Engineer: The target is a YbaB/EbfC family nucleoid-associated protein from Dactylosporangium.

Target sequence: MDPDRIVEDALRQMRAVEDFQRRSAAMVGRGEALGGLVTAEARGDGGLSAITIDPRAMRSSSQEIGEATLAAARAAIEDLQQQTMAAMQEVVGGEVMDALTGKADPTKLMAEAEQKFRMSADDALAEIDKLRRQGGF

Starting minibinder: SKEKLELAQKVKKVAQFAVVVSGLSFILTNGGLDVDVEEVERRAKEDGEILQKIIDEAQEVIS

Computed backbone of the complex, before any changes:
């Protein structure tokens, strides 16, 4: 690979990160319960953003409507999470995702991902310093 | 140019984990979990700045 390809590859990866961040912020997760009479939306940039209760839901008790609202909200959040995971796979590929798909504890996965990011960042910075010393940069 | 190829591969790996960190930060802050949202977002932003620095410095060394 020639030097111009190296620069283009780095720029391509930066655009992929920016594109992923933009798509994530624009995502909307949707959930429903009570036969579609209660719906919820979860936004990538703001959490739960809408709850819609169809007037026909009023034939149900207040307890049933409350339970349906919670179920719809949970489904919306789960849908948003699934969209985010799918977008990540599109950018990084299955091999990276397989390395991180342990038991579903997002906090532990985040800690692992940040550790790997910092290790890879330190490695890249060390390589940059090495090239600077060898090339007089 | 083997050294510059190695750098490009390392920068690619950094970017891939940056995407994963960004996505997991998003899940943590929007998943109804008991987490410190401000800290999660601050760490993710810091990692993005590190990535940008690495890309800028890699461009200087390669050009």
């Amino acid at each position: 690979m020639d030097p111009d390809r190296i620069v283009e590859d780095a720029l391509r990866q930066m655009r992929a990160v920016e594109d992923f961040q933009r798509r994530s912020a624009a995502m909307v997760g949707r959930g429903e319960a009570l036969g579609g009479l209660v719906t919820a939306e979860a936004r990538g940039d703001g959490g739960l953003s809408a709850i819609t209760i169809d007037p026909r839901a009023m034939r149900s008790s207040s307890q049933e409507i409350g339970e349906a609202t919670l179920a719809a909200a949970r489904a919306a959040i789960e849908d948003l999470q699934q969209q985010t995971m799918a977008a990540m796979q599109e950018v990084v590929g299955g091999e990276v995702m397989d390395a991180l798909t342990g038991k579903a504890d997002p906090t532990k996965l985040m800690a692992e991902a940040e550790q790997k990011f910092r290790m890879s960042a330190d490695d890249a910075l060390a390589e940059i310093d090495k090239l600077r010393r060898q090339g007089g940069f | 140019s083997k050294e510059k190829l190695e750098l490009a591969q390392k920068v690619k790996k950094v970017a891939q984990f940056a995407v994963v960190v960004s996505g997991l930060s998003f899940i943590l802050t929007n998943g109804g979990l008991d987490v410190d949202v401000e800290e999660v977002e601050r760490r993710a932003k810091e990692d993005g700045e590190i990535l940008q620095k690495i890309i800028d410095e890699a461009q200087e060394v390669i050009s």

Analyst: All structures and binding effects here are predictions from modelled interfaces, not measurements.

Engineer: What does the first round, K12Q+F17N+A18L, do to the binder?

Analyst: Predicted affinity holds about level, so the starting design remains the current lead. N17 gives up target V96 but hydrogen-bonds to S120 and the K116 backbone. L18 adds target V17, and Q12 keeps target Q13.

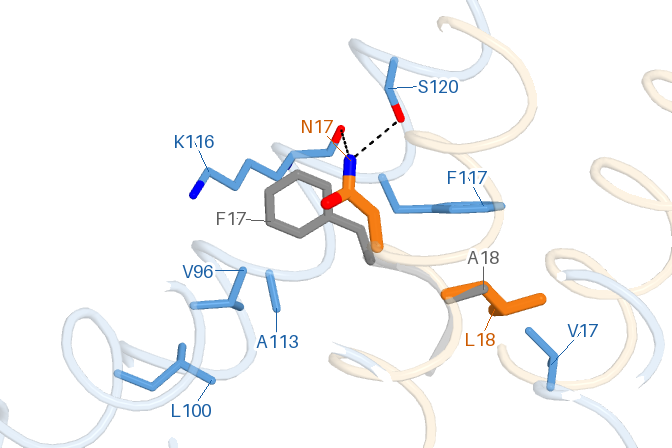
F17N+A18L near target V17, V96, K116, F117 and S120, with old side chains gray, new ones orange and target residues blue. Only one of the repeated predictions is pictured each time, with dashes for its possible hydrogen bonds; the discussion ignores those that don't recur across predictions.

Engineer: What about A15S+R43W?

Analyst: It is predicted to be harmless, without benefit, and is not kept. S15 still meets target Q13. W43 trades a salt bridge with target E114 for packing against M110 and E114, perhaps an even exchange.

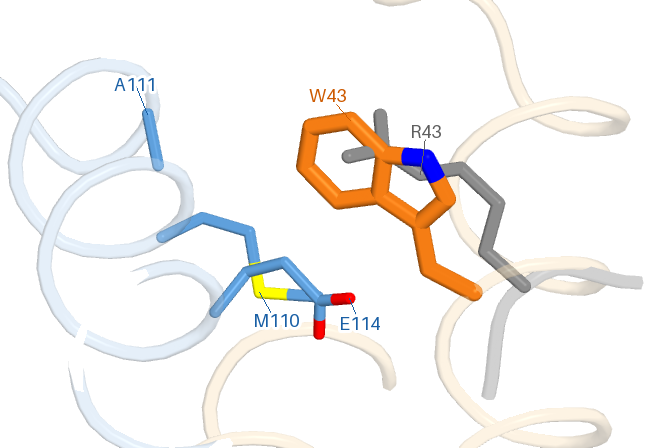
R43W beside target M110 and E114.

Engineer: And V19Y+D47A?

Analyst: Little change is expected, so the current lead stands. Y19 keeps valine's hydrophobic partners and adds target A16. A47 removes a negative charge near target E114, yet these apparent gains bring no net advantage.

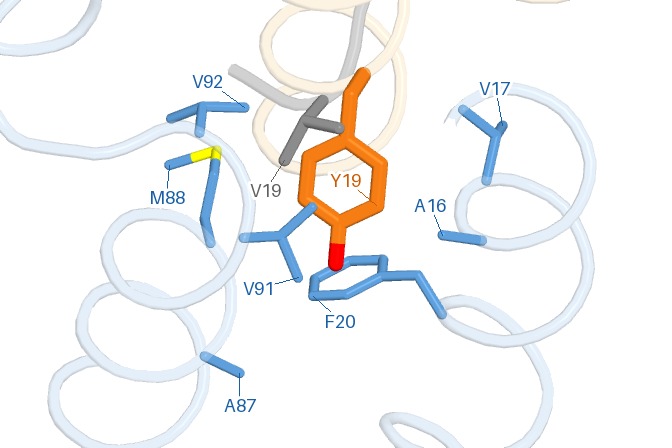
V19Y among target A16, V17, F20 and M88.

Engineer: How does L7R+L28I fare?

Analyst: It is expected to hurt badly and is dropped. The variant has no reliable modelled placement, so its contacts are unknown. L7 lies against target E127, I128 and L131, and L28 against target P106 and M110. Burying a charge or altering side-chain branching could disrupt these largely nonpolar contacts.

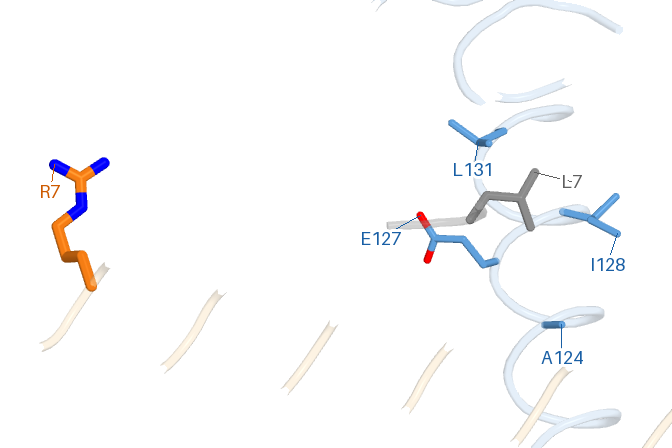
L7R overlaid on the earlier pose, near target E127, I128 and L131.

Engineer: What happens with L5M+A44R?

Analyst: The pair is predicted to be neutral and is set aside. M5 makes fuller contact with target M1, while position 44 stays peripheral, grazing target Q21 instead of E114.

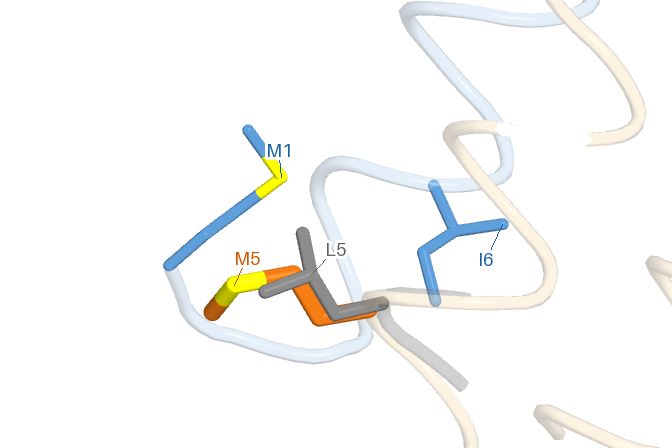
L5M beside target M1 and I6.

Engineer: And A8G+Q52I?

Analyst: Predicted affinity is about the same, and neither substitution is kept. G8 loses alanine's contact with target I6, while I52 meets target M14 as glutamine does.

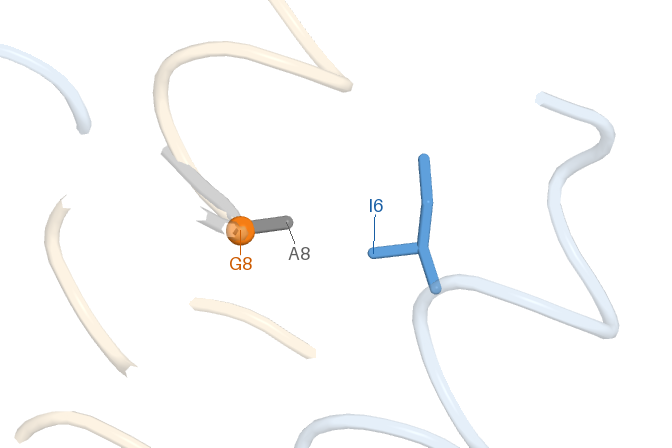
A8G beside target I6.

Engineer: What does G23M+I55T do?

Analyst: It is expected to help and becomes the current lead. Glycine offers almost no contact, whereas M23 reaches target A16, V17, F20, M88 and V91. Position 55 switches from target M14 to L11. Filling a hydrophobic patch with flexible methionine plausibly explains the gain, though the substitutions are not separated.

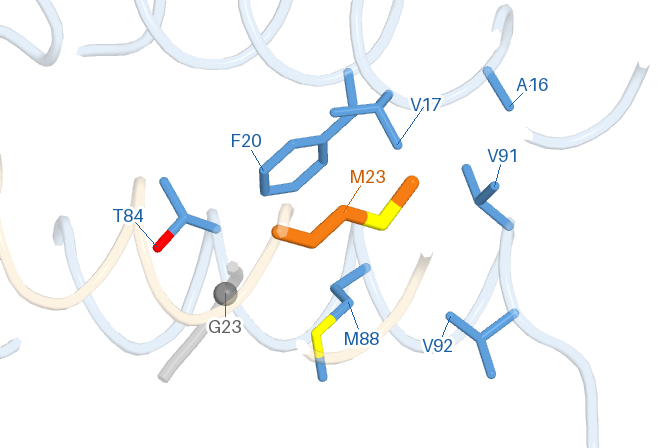
G23M among target A16, V17, F20, M88 and V91.

Engineer: On that background, how is K10H+Q16V?

Analyst: Predicted affinity decreases, so it is discarded. H10 loses the salt bridge to target D123 and contact with E127, while V16 loses target V96. Shorter, mostly neutral histidine may suit that acidic patch less well, but the binder also shifts position.

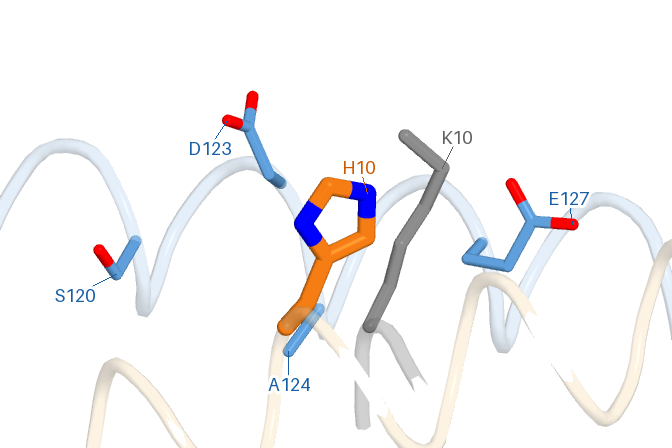
K10H near target D123, A124 and E127.

Engineer: What about I27L+I62H?

Analyst: This is predicted to be harmful, and the current lead stays. I27 nestles against target F20, T84, M85 and M88, but L27 meets only Q81 on the target, suggesting that shape matters alongside hydrophobicity. Position 62 moves from target P3 to V7 and may contribute.

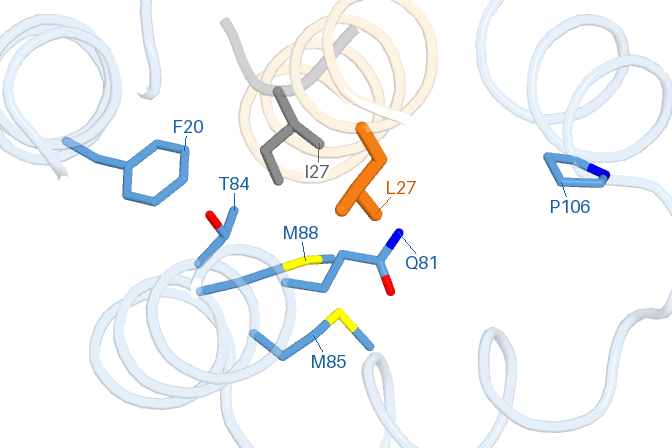
I27L near target F20, Q81, T84, M85 and M88.

Engineer: And V40F+I62L?

Analyst: It is expected to hurt and is left behind. F40 only brushes target M110, where valine has no steady partner, and L62 loosens the contact with target P3. Both replacements of binder I62 accompany losses, hinting that isoleucine fits better, though neither comes alone.

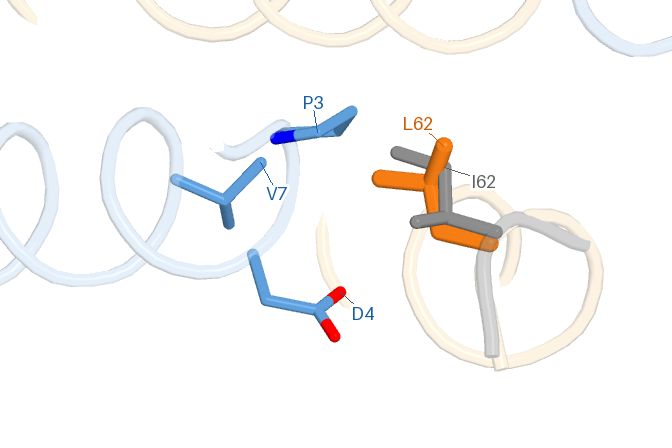
I62L beside target P3, D4 and V7.

Engineer: How does F17V+S63T come out?

Analyst: Predicted affinity decreases sharply, so the pair is rejected. V17 retains target K116 and F117 but loses V96, A99 and L100. Valine may offer neither phenylalanine's reach nor asparagine's hydrogen bonds. Binder position 63 has little contact either way.

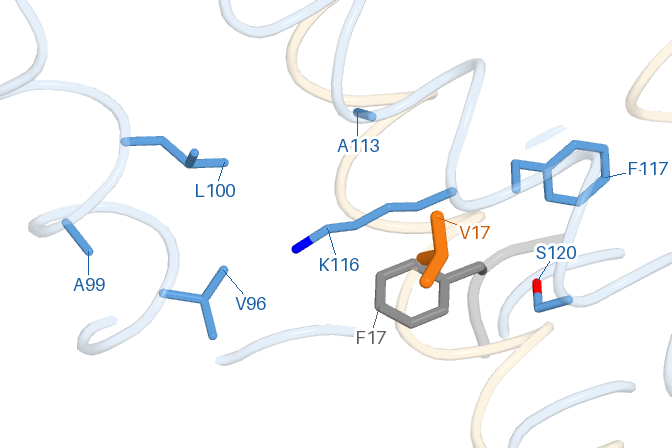
F17V among target V96, A99, L100, K116 and F117.

Engineer: What about E57D+A58V?

Analyst: The pair is predicted to be harmful and is not adopted. D57 keeps the salt bridge to target R132 but loses packing against it. V58 gains contact with target L11 and I128, while the binder's first helix loses some contacts with target P3 and I6. Shorter reach or added bulk could be responsible.

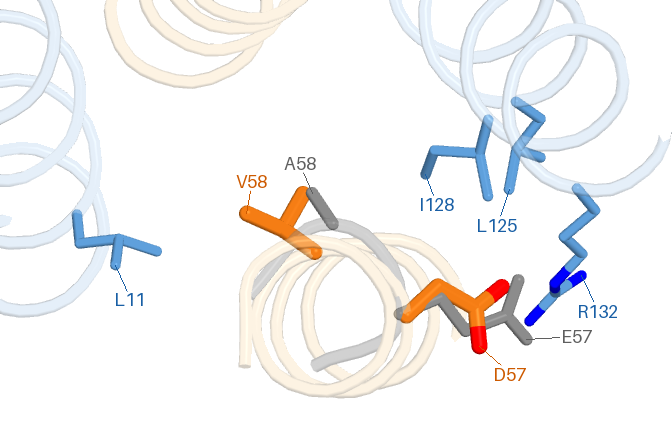
E57D+A58V near target L11, I128 and R132, with the old binder overlaid on the new pose.

Engineer: And V14L+Q59E?

Analyst: A large drop in predicted affinity rules it out. L14 keeps target F117, S120 and A121, and E59 exchanges contact with target V7 for a salt bridge to R15. Some contacts with target P3 and I6 disappear, but these changes do not explain so large a loss.

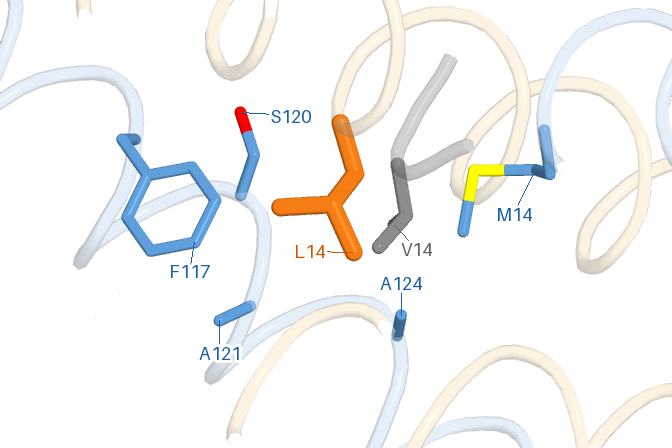
V14L against target F117, S120 and A121.

Engineer: What does A18W+D47Y do?

Analyst: Predicted affinity increases, making this the current lead. W18 extends beyond target F117 to M14 and V17. Y47 gives up a salt bridge to target R118 but removes a like charge near E114 and hydrogen-bonds to both. Since the earlier rounds containing A18L and D47A are neutral, larger aromatic surfaces may matter, though neither substitution can take sole credit.

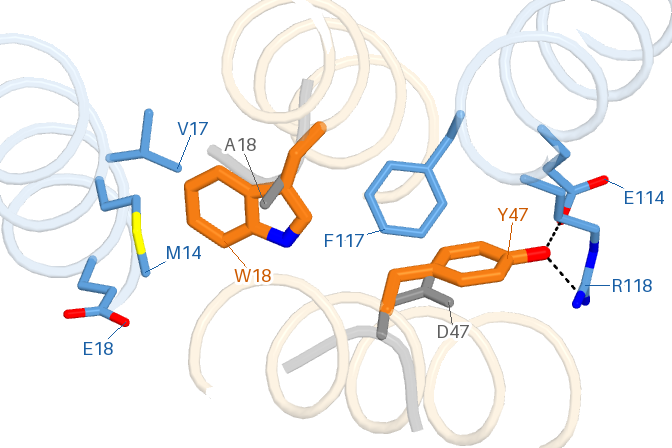
A18W+D47Y among target M14, V17, E114, F117 and R118.

Engineer: From there, how is K10R+I50V?

Analyst: It is predicted to be harmless but no better, so the current lead is unchanged. R10 preserves the salt bridge to target D123, and V50 still touches target F117. Both substitutions conserve the side chain's chemistry.

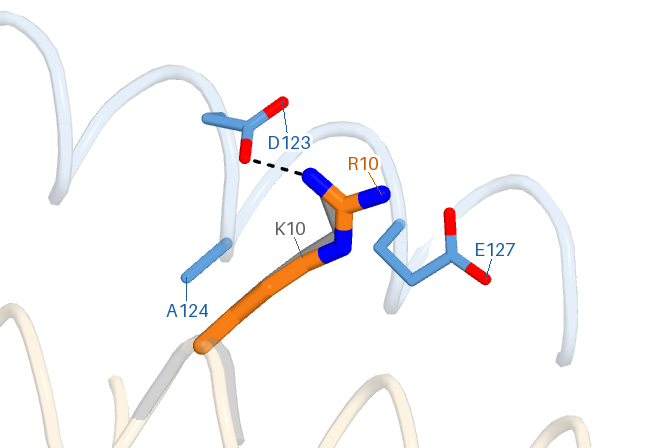
K10R near target D123, A124 and E127.

Engineer: And K12L+F17D+T55I?

Analyst: The combination is predicted to be helpful and is kept. L12 adds target D9 and A10 to its I6 contact, and the restored I55 meets target A10 as well as L11. D17 stays against target K116 and F117 and hydrogen-bonds to S120. Broader nonpolar packing and that polar bond may both contribute.

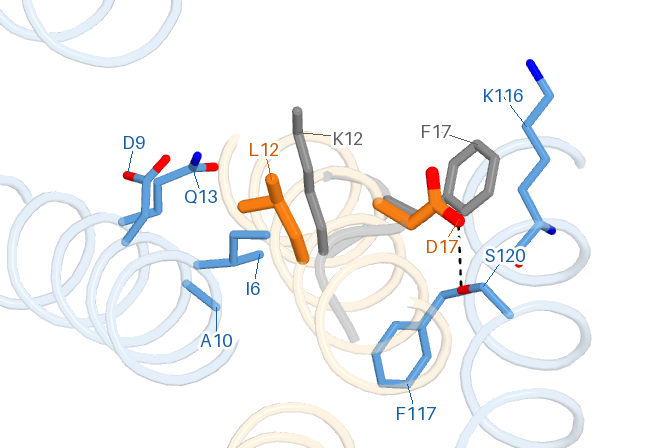
K12L+F17D near target I6, D9, A10, K116, F117 and S120.

Engineer: Which design is best overall?

Analyst: This last one, with far better predicted binding than the start. It carries K12L+F17D+A18W+G23M+D47Y, with position 55 back to isoleucine.

Final sequence: SKEKLELAQKVLKVAQDWVVVSMLSFILTNGGLDVDVEEVERRAKEYGEILQKIIDEAQEVIS

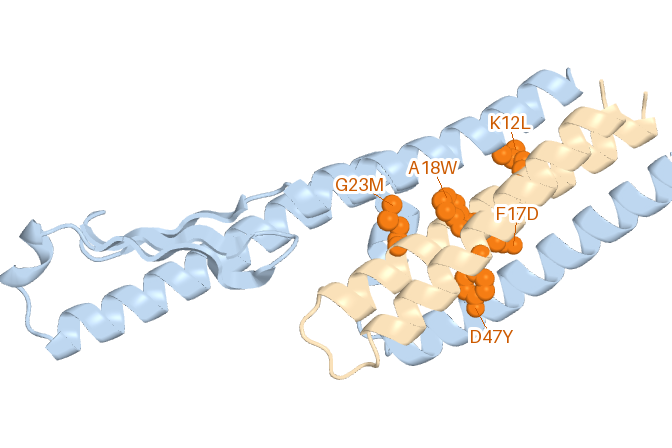
The final complex, with the target pale blue, the binder pale orange and side chains differing from the start as orange spheres.

Engineer: So what does this target want from a binder?

Analyst: The predictions favor broad hydrophobic coverage of its helices, although substitutions come in groups and individual roles remain inferences. Binder M23 covers the patch around target F20 and M88. Aromatics at binder 18 and 47 meet target F117, with tyrosine also hydrogen-bonding to E114. Aliphatic side chains at binder 12 and 55 cover the region around target A10.

Polar partners are favored too: lysine or arginine at binder 10 for target D123, glutamate at binder 57 for target R132, and a hydrogen-bonding side chain at binder 17 for target S120, although phenylalanine also serves there.

The predictions favor keeping binder L7, V14, I27 and I62, and avoiding arginine at 7, histidine at 10 and valine at 17. Even conservative swaps to leucine at 14, 27 or 62 accompany lower predicted affinity, so matching hydrophobicity alone may not preserve the fit.